# Mutating a nanobody against a cupin domain protein

The target was a cupin type-2 domain-containing protein from Microbacteriaceae, and the sequence used may represent just one domain of it.

Target sequence: MNSTSPSNGVVSGADIRIGTGGSRRFVGAEHGAEVSYFFVENQPGEGPGLHWHPYPETWVVIEGIASIAVGEETFVAGAGDTATGPAFIPHRFTNVGDGVLRIIGIHASATIIQTFLDED

Starting nanobody (VHH) sequence: EVQVVESGGGLVQPGGSLRLSCAASGFSSSSRIVAMGWYRQAPGNQHERVAIIFSSGRTDYPDSVKGRFTISRDNAKNTGYLQMNSLKSEDTAVYYCATALRLSPSVIYAYWGQGTQVTVSS

Backbone model:
Amino acid sequence: MNSTSPSNGVVSGADIRIGTGGSRRFVGAEHGAEVSYFFVENQPGEGPGLHWHPYPETWVVIEGIASIAVGEETFVAGAGDTATGPAFIPHRFTNVGDGVLRIIGIHASATIIQTFLDED
Amino acid sequence: EVQVVESGGGLVQPGGSLRLSCAASGFSSSSRIVAMGWYRQAPGNQHERVAIIFSSGRTDYPDSVKGRFTISRDNAKNTGYLQMNSLKSEDTAVYYCATALRLSPSVIYAYWGQGTQVTVSS
């Protein structure tokens, strides 16, 4: 069943899963919400490339250890920690622990707009 | 309070040049600028990053402006510049400067100007 109505009710995690892993993508505009998020599961060494959004992002680390880069500045966050990235400034995170990283990236937007840096 | 002010916009013919300036002020000596970037938006379009310069001096540009636009900064004046050459009608937009400041060991925050209009028209 693929029918999901826009509502403030419960959205099944299975309906927003990315691929076959545990990562999930929630687009708020599809569900009556004004924020969007990724719930991300990364193995050691994994993480997205540098990218930016026209809105700020908030990261909440649920499990594991992340190295978070905002521009060229880096900092380390572990379970229970929160970090932020401002609008327009490129950022990324990498799992620098030896187990799984579970991290929620909250986008201050009902739609997800991501632009990856040009890596020629 | 922190202020970011753009200047240098205007009307120019195709093939012409403009130089935009971005001045950042009003932050404490314990804060530092870690990046300055230029972004543009035309009506009905999403924001497009056109240049960024980091504190290391490293720069990045999308293919749409590479070779035509050059970002630089004067750290003593807390001012960034965007030299725009070989301008095209597609470059018409409001140009915004973003200045990212490290306010504390754990806080990086970006401040935006009000924008400056660039119009490329014959």

The site on the target had an acidic part and a largely nonpolar part. E72, in a loop, and E73, on a strand, supplied negative charge, flanked by the strand residues V70 and F75. The loop running through P86, A87, F88, I89 and P90 offered a hydrophobic surface together with W52, while L117, D118 and D120 lay near the end of the chain.

In the starting binder, R32 of CDR1 and R102 of CDR3 formed salt bridges with target E73, and S56 and R58 of CDR2 engaged target E72. The binder's framework residues Y39, H47 and W112 gathered around target F88. Residues are numbered sequentially along each chain, without an antibody numbering scheme.

All complexes here were computer models, and every binding outcome was predicted from them rather than measured.

## Candidate 1: R58H

With R58H in the binder, predicted binding to the target stayed about where it was. In CDR2, R58 had formed a salt bridge with target E72, and the histidine made a hydrogen bond to the same glutamate. A shorter, mostly neutral donor apparently served about as well, suggesting that a full positive charge was dispensable here. The starting design remained the running best.

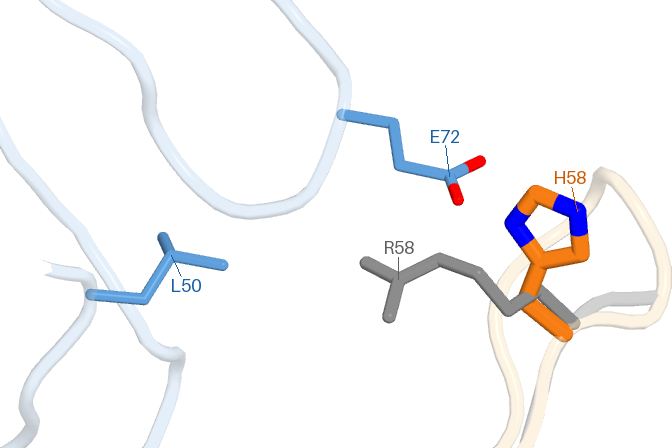
R58H beside target L50 and E72, with the old side chain in gray, the new one in orange and target residues in blue. Here and below, any dashes link polar atoms that lie close in one sampled model; the text goes by what most predictions agree on, which may be fewer bonds.

## Candidate 2: S56T

The binder carrying S56T was predicted to underperform the running best. S56 in CDR2 had hydrogen-bonded to target E72 through both its backbone and its side chain. Threonine kept the side-chain bond and rested against the glutamate, but the backbone bond disappeared.

Threonine retains serine's hydroxyl and adds a methyl group close to the main chain. That branch may have made it harder for the loop to settle around the carboxylate. The mutation was dropped.

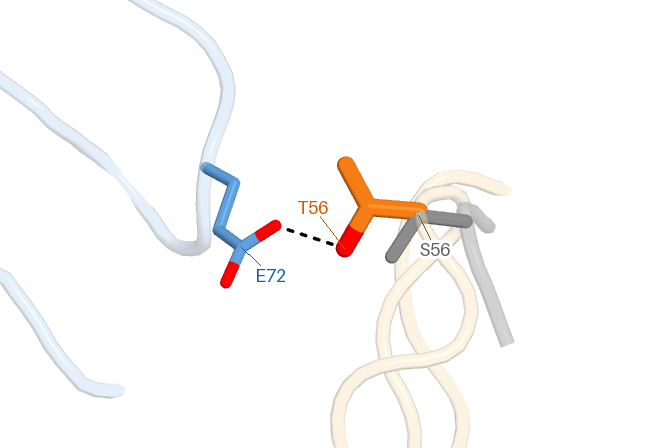
S56T beside target E72.

## Candidate 3: S55N + S56K + R102Y

The short version for S55N + S56K + R102Y: much worse predicted binding. In CDR2, S55 had only grazed target E72 and E73, while S56 had hydrogen-bonded to E72. In CDR3, R102 had paired its charge with target E73.

The mutant could not be placed reliably on the target, so its contacts were unknown. Losing both a short hydrogen-bond donor and a salt bridge plausibly undermined recognition of the acidic patch, despite the added lysine, but no single mutation could be blamed. None was kept.

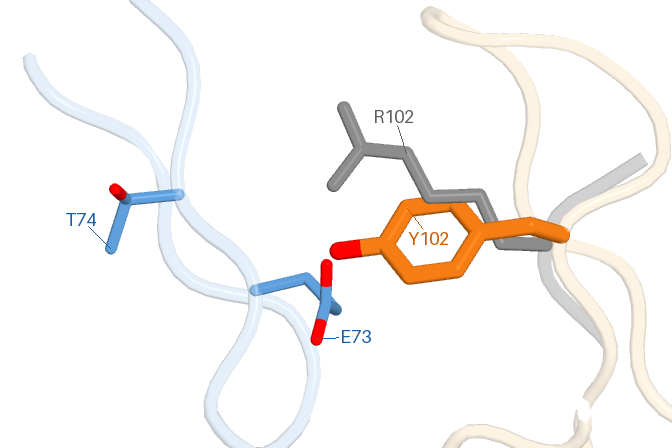
R102Y near target E73 and T74, with the variant laid onto the earlier design's pose.

## Candidate 4: D60F + I108P + Y109E

When D60F + I108P + Y109E was introduced, predicted binding fell sharply. Binder D60 in CDR2 had lain against target L117. In CDR3, I108 had nestled against target V70, E73 and F75, while Y109 had only brushed target P86.

No dependable arrangement of the new complex emerged. Proline lacks isoleucine's reach and restricts the backbone, so it may have disturbed both the hydrophobic contact and the shape of CDR3. The other mutations could also have contributed, and the set was discarded.

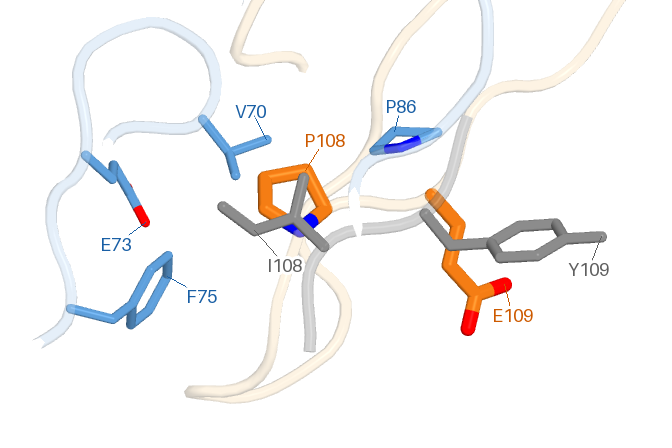
I108P and Y109E with target V70, E73, F75 and P86.

## Candidate 5: I52T + R58N + I108S

Carrying I52T + R58N + I108S, the binder fell far short of the running best in predicted binding. Previously, I52 in CDR2 had touched target P90, binder R58 had bridged to target E72, and I108 in CDR3 had covered target V70, E73 and F75.

The model left the mutant's position uncertain. Exchanging isoleucines for smaller hydroxyl-bearing residues probably reduced the nonpolar surface that could be buried, although that effect was not separated from the loss of the arginine. The starting design stayed in place.

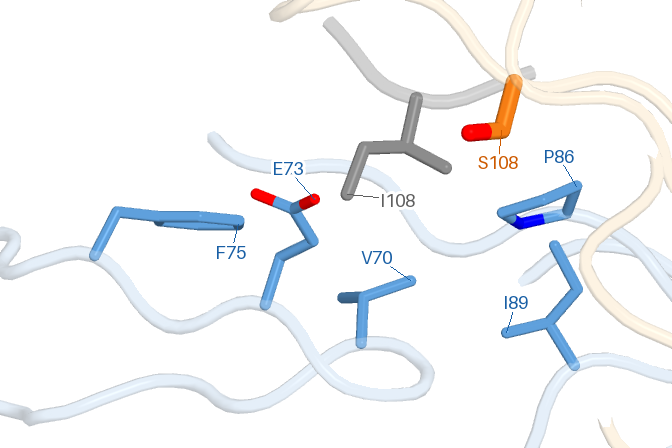
I108S with target V70, E73, F75, P86 and I89.

## Candidate 6: R32N

For R32N, the prediction in brief was weaker binding. R32 in CDR1 had made a salt bridge with target E73, whereas asparagine found no consistent partner. Elsewhere, binder framework residue R49 gained contact with target L117.

Asparagine is uncharged and much shorter than arginine. Because it was the only mutation, the result suggested that a long, positive side chain reaching this glutamate was worth having. R32 was retained.

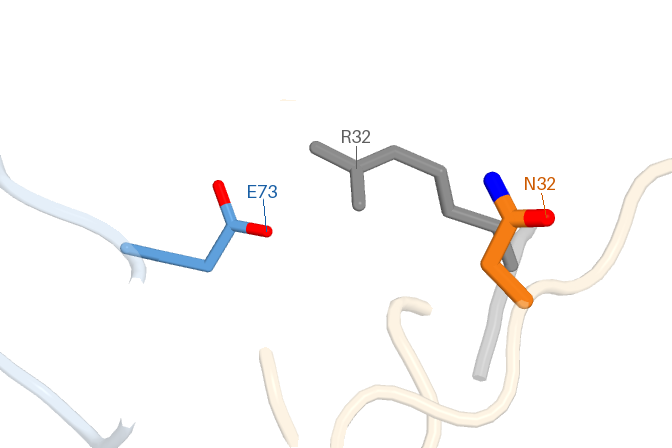
R32N beside target E73.

## Candidate 7: Y109P

Making Y109P sent predicted binding steeply down. This CDR3 tyrosine had made only glancing contact with target P86, yet the proline variant had no trustworthy placement on the target.

So slight a contact did not explain so large a loss. A backbone effect seemed more likely, since proline has no amide hydrogen to donate and permits few conformations, which could have displaced the neighboring CDR3 residues. The running best was still the starting design.

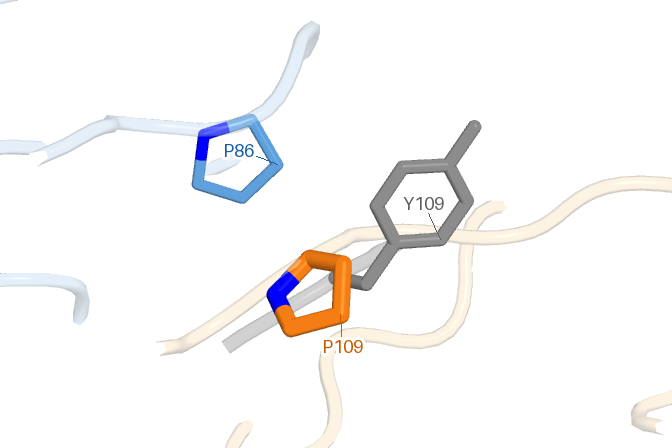
Y109P beside target P86.

## Candidate 8: V34T + D60Y + Y109A

The binder bearing V34T + D60Y + Y109A was predicted to outperform the running best. Each position kept its partner: T34 in CDR1 lay against target E73, Y60 in CDR2 against target L117, and A109 in CDR3 skimmed target P86. Elsewhere, binder A98 gained contact with target F88, and binder S56 lost its backbone hydrogen bond to target E72.

These contacts gave no clear account of the gain. Threonine resembles valine in shape but is more polar, which may have suited a neighboring glutamate, though its contribution was not isolated. All three mutations entered the new running best.

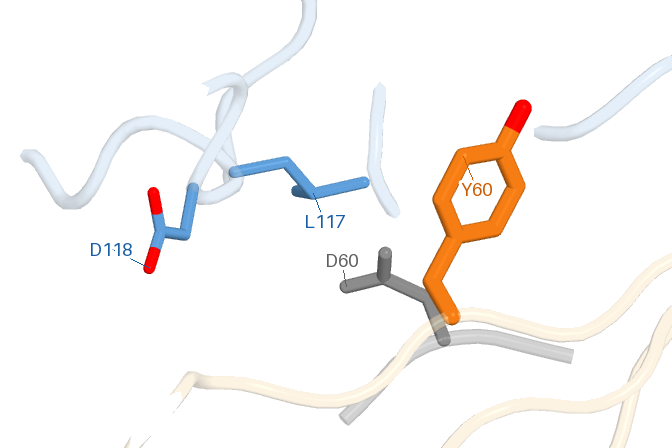
D60Y with target L117 and D118.

## Candidate 9: A110S

The short version for A110S: better predicted binding. In the running best, A110 in CDR3 had sat against target P86 and I89. Serine preserved that packing and added a hydrogen bond to the backbone of target A87. The backbone bond from binder S56 to target E72 also returned.

Even a loop with hydrophobic side chains has polar backbone groups. Serine appeared small enough to fit against this one while offering its backbone a hydroxyl. A110S was carried forward on top of V34T + D60Y + Y109A.

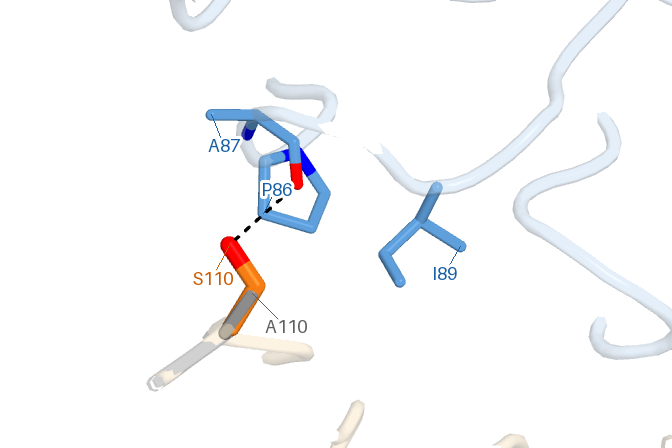
A110S with target P86, A87 and I89.

## Candidate 10: Y60D

When Y60D restored the original CDR2 residue, predicted binding went up. Tyrosine had leaned on target L117, which aspartate scarcely reached. Meanwhile, binder R49 gained contact with that leucine, and binder S55 gained a hydrogen bond to target E72.

The smaller residue may have let its neighbors settle more favorably. The reversal also showed that a mutation accepted within a group need not be helpful itself, at least once other positions have changed. The running best now carried V34T + Y109A + A110S.

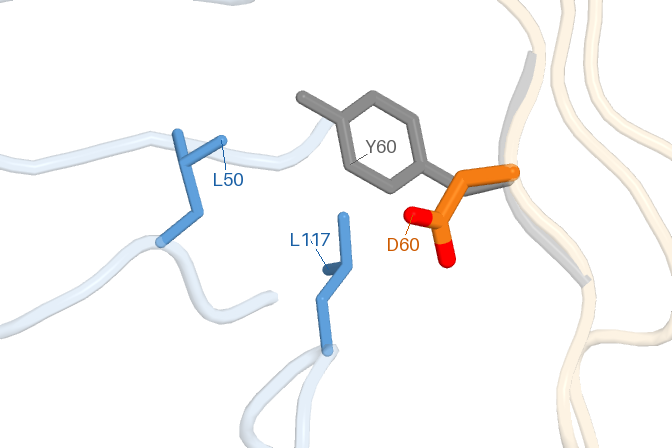
Y60D with target L50 and L117.

## Candidate 11: T34I + S56T + I108A

With T34I + S56T + I108A, the binder trailed the running best in predicted binding. I34 in CDR1 still touched target E73. T56 in CDR2 again kept a side-chain bond to target E72 without the backbone bond, and binder S55 lost its bond to that glutamate.

In CDR3, A108 touched target P86 in place of V70, E73 and F75. Binder R102 also lost contact with target F75, and binder S110 shifted its packing from target P86 to A87. Alanine was probably too short to cover the strand surface, though the other mutations may have shared the cost. The set was not adopted.

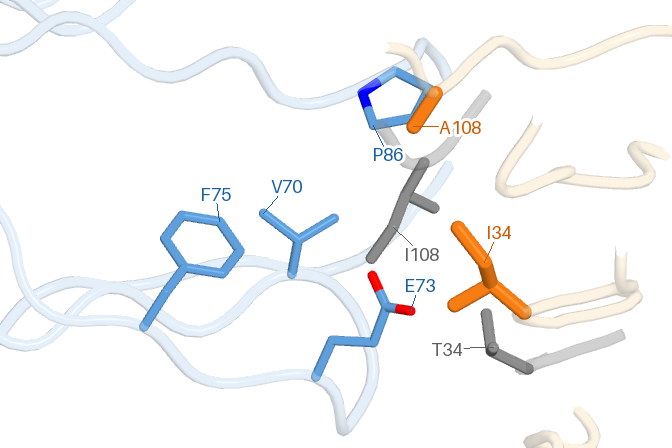
I108A and T34I with target V70, E73, F75 and P86.

## Candidate 12: S110V

For S110V, the prediction came down to much weaker binding. Valine at this CDR3 position still met target P86 and I89, but the hydrogen bond to the A87 backbone was gone. In the binder framework, Y39 lost its bond to the backbone of target F88, and H47 lost contact with target W52 and F88. Binder R49 and I52 now touched F88, while binder D63 came close to the like charge of target D118.

Valine has no hydroxyl and is bulkier than either serine or alanine. The spread of changes suggested that its branch altered how the whole binder sat on the loop. S110 stayed.

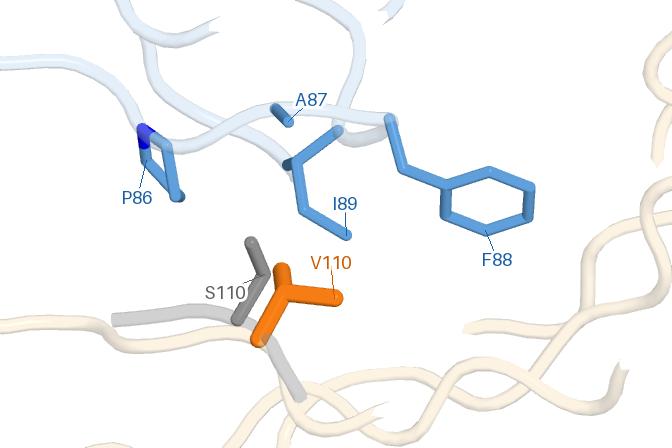
S110V with target P86, A87, F88 and I89.

## Candidate 13: R32Y + I108Y + S110M

Introducing R32Y + I108Y + S110M greatly lowered predicted binding. The mutations replaced the CDR1 arginine paired with target E73, the CDR3 isoleucine lying on target V70, E73 and F75, and the CDR3 serine bonded to target A87.

The modelled complex was too uncertain to reveal new contacts. Lost charge at binder position 32 and crowding at 108 and 110 were reasonable explanations, but could not be told apart. The running best was unchanged.

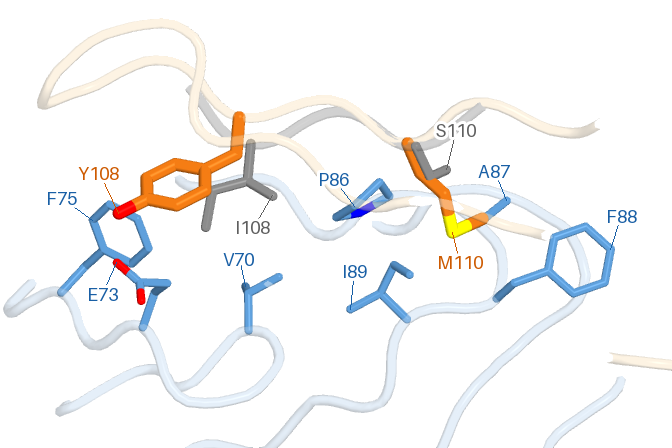
I108Y and S110M with target V70, E73, F75, P86, A87, F88 and I89, with the variant laid onto the earlier design's pose.

## Candidate 14: S56T + D60F + I108P

The binder carrying S56T + D60F + I108P was predicted to underperform the running best by a wide margin. In CDR2, S56 had bonded to target E72 and D60 had hardly touched target L117. In CDR3, I108 had covered target V70, E73 and F75.

No convincing binding geometry was found for the mutant. S56T had been unfavorable alone, and D60F + I108P had appeared in another poorly faring candidate. Proline again seemed a likely disruptor, but it was never tested here apart from D60F. None of these mutations was kept.

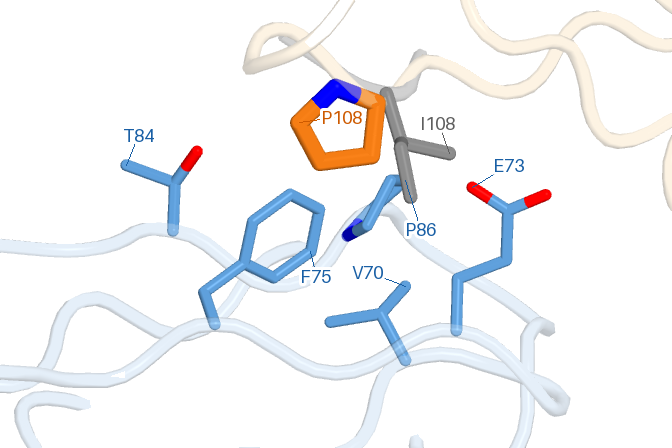
I108P with target V70, E73, F75, T84 and P86.

## Candidate 15: R58N + P105V + S110V

The short version for R58N + P105V + S110V: far poorer predicted binding. R58 in CDR2 had by now only grazed target L50 and E72, and asparagine made a hydrogen bond to E72. In CDR3, position 105 brushed target F75 as either proline or valine, while V110 kept its packing but lacked the bond to target A87.

Binder H47 lost contact with target W52, and binder R49 lost both its packing on target L117 and its salt bridge with target D120. Binder R102 gained packing against target E73. Since S110V alone had caused a large predicted loss, it could have accounted for this one, leaving the other mutations' effects unresolved. The set was rejected.

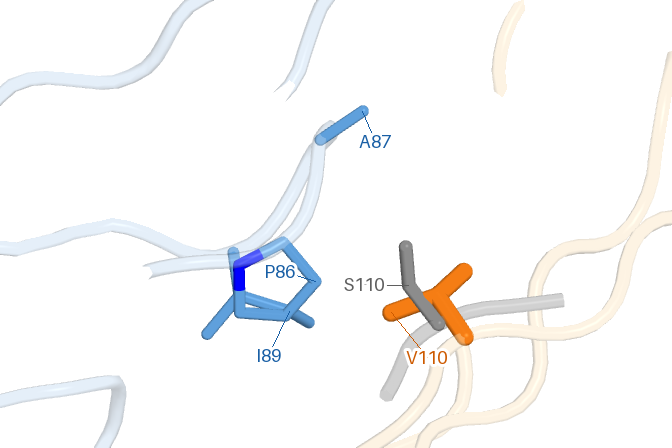
S110V with target P86, A87 and I89.

## The resulting design

The overall best was candidate 10, which differed from the start by V34T + Y109A + A110S. It was predicted to bind far better than the starting design, and its interface was modelled with confidence.

Final sequence: EVQVVESGGGLVQPGGSLRLSCAASGFSSSSRITAMGWYRQAPGNQHERVAIIFSSGRTDYPDSVKGRFTISRDNAKNTGYLQMNSLKSEDTAVYYCATALRLSPSVIASYWGQGTQVTVSS

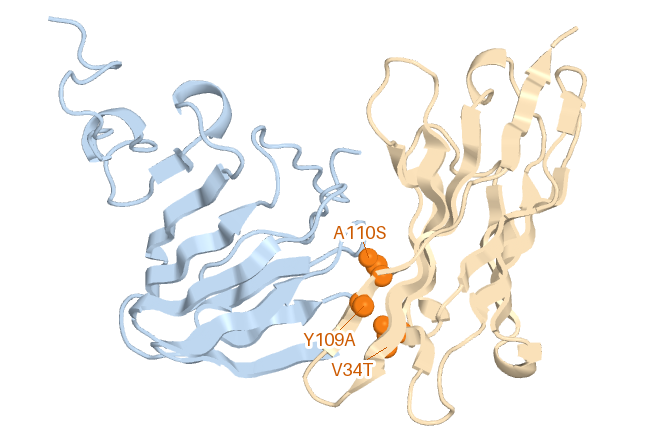
The whole final complex, with the target in pale blue, the binder in pale orange and the side chains that differ from the start as orange spheres.

## What this target wanted from a binder

At the acidic patch, the predictions favored long, positive side chains at binder positions 32 and 102 to pair with target E73, with the clearest evidence for R32. Target E72 was met by small hydroxyl-bearing residues at binder positions 55 and 56, and serine was preferred over threonine at 56. Binder position 58 accepted histidine about as well as arginine.

On the nonpolar surfaces, the favored designs kept binder I108 against target V70 and F75, although every replacement for it came with other mutations. Binder Y39, H47 and W112 surrounded target F88, binder I52 and F54 covered target P90, and binder R49 reached target W52, L117 and D120. At binder position 110, the predictions preferred serine, which fitted against target P86 and I89 while bonding to the A87 backbone. Binder T34 and A109 were supported only jointly, and aspartate was preferred over tyrosine at 60 in the final background.

The predictions argued most directly against valine at binder position 110, proline at 109, threonine at 56 and a short neutral residue at 32. More tentatively, they discouraged shrinking I108 or exchanging it for proline or a large aromatic residue.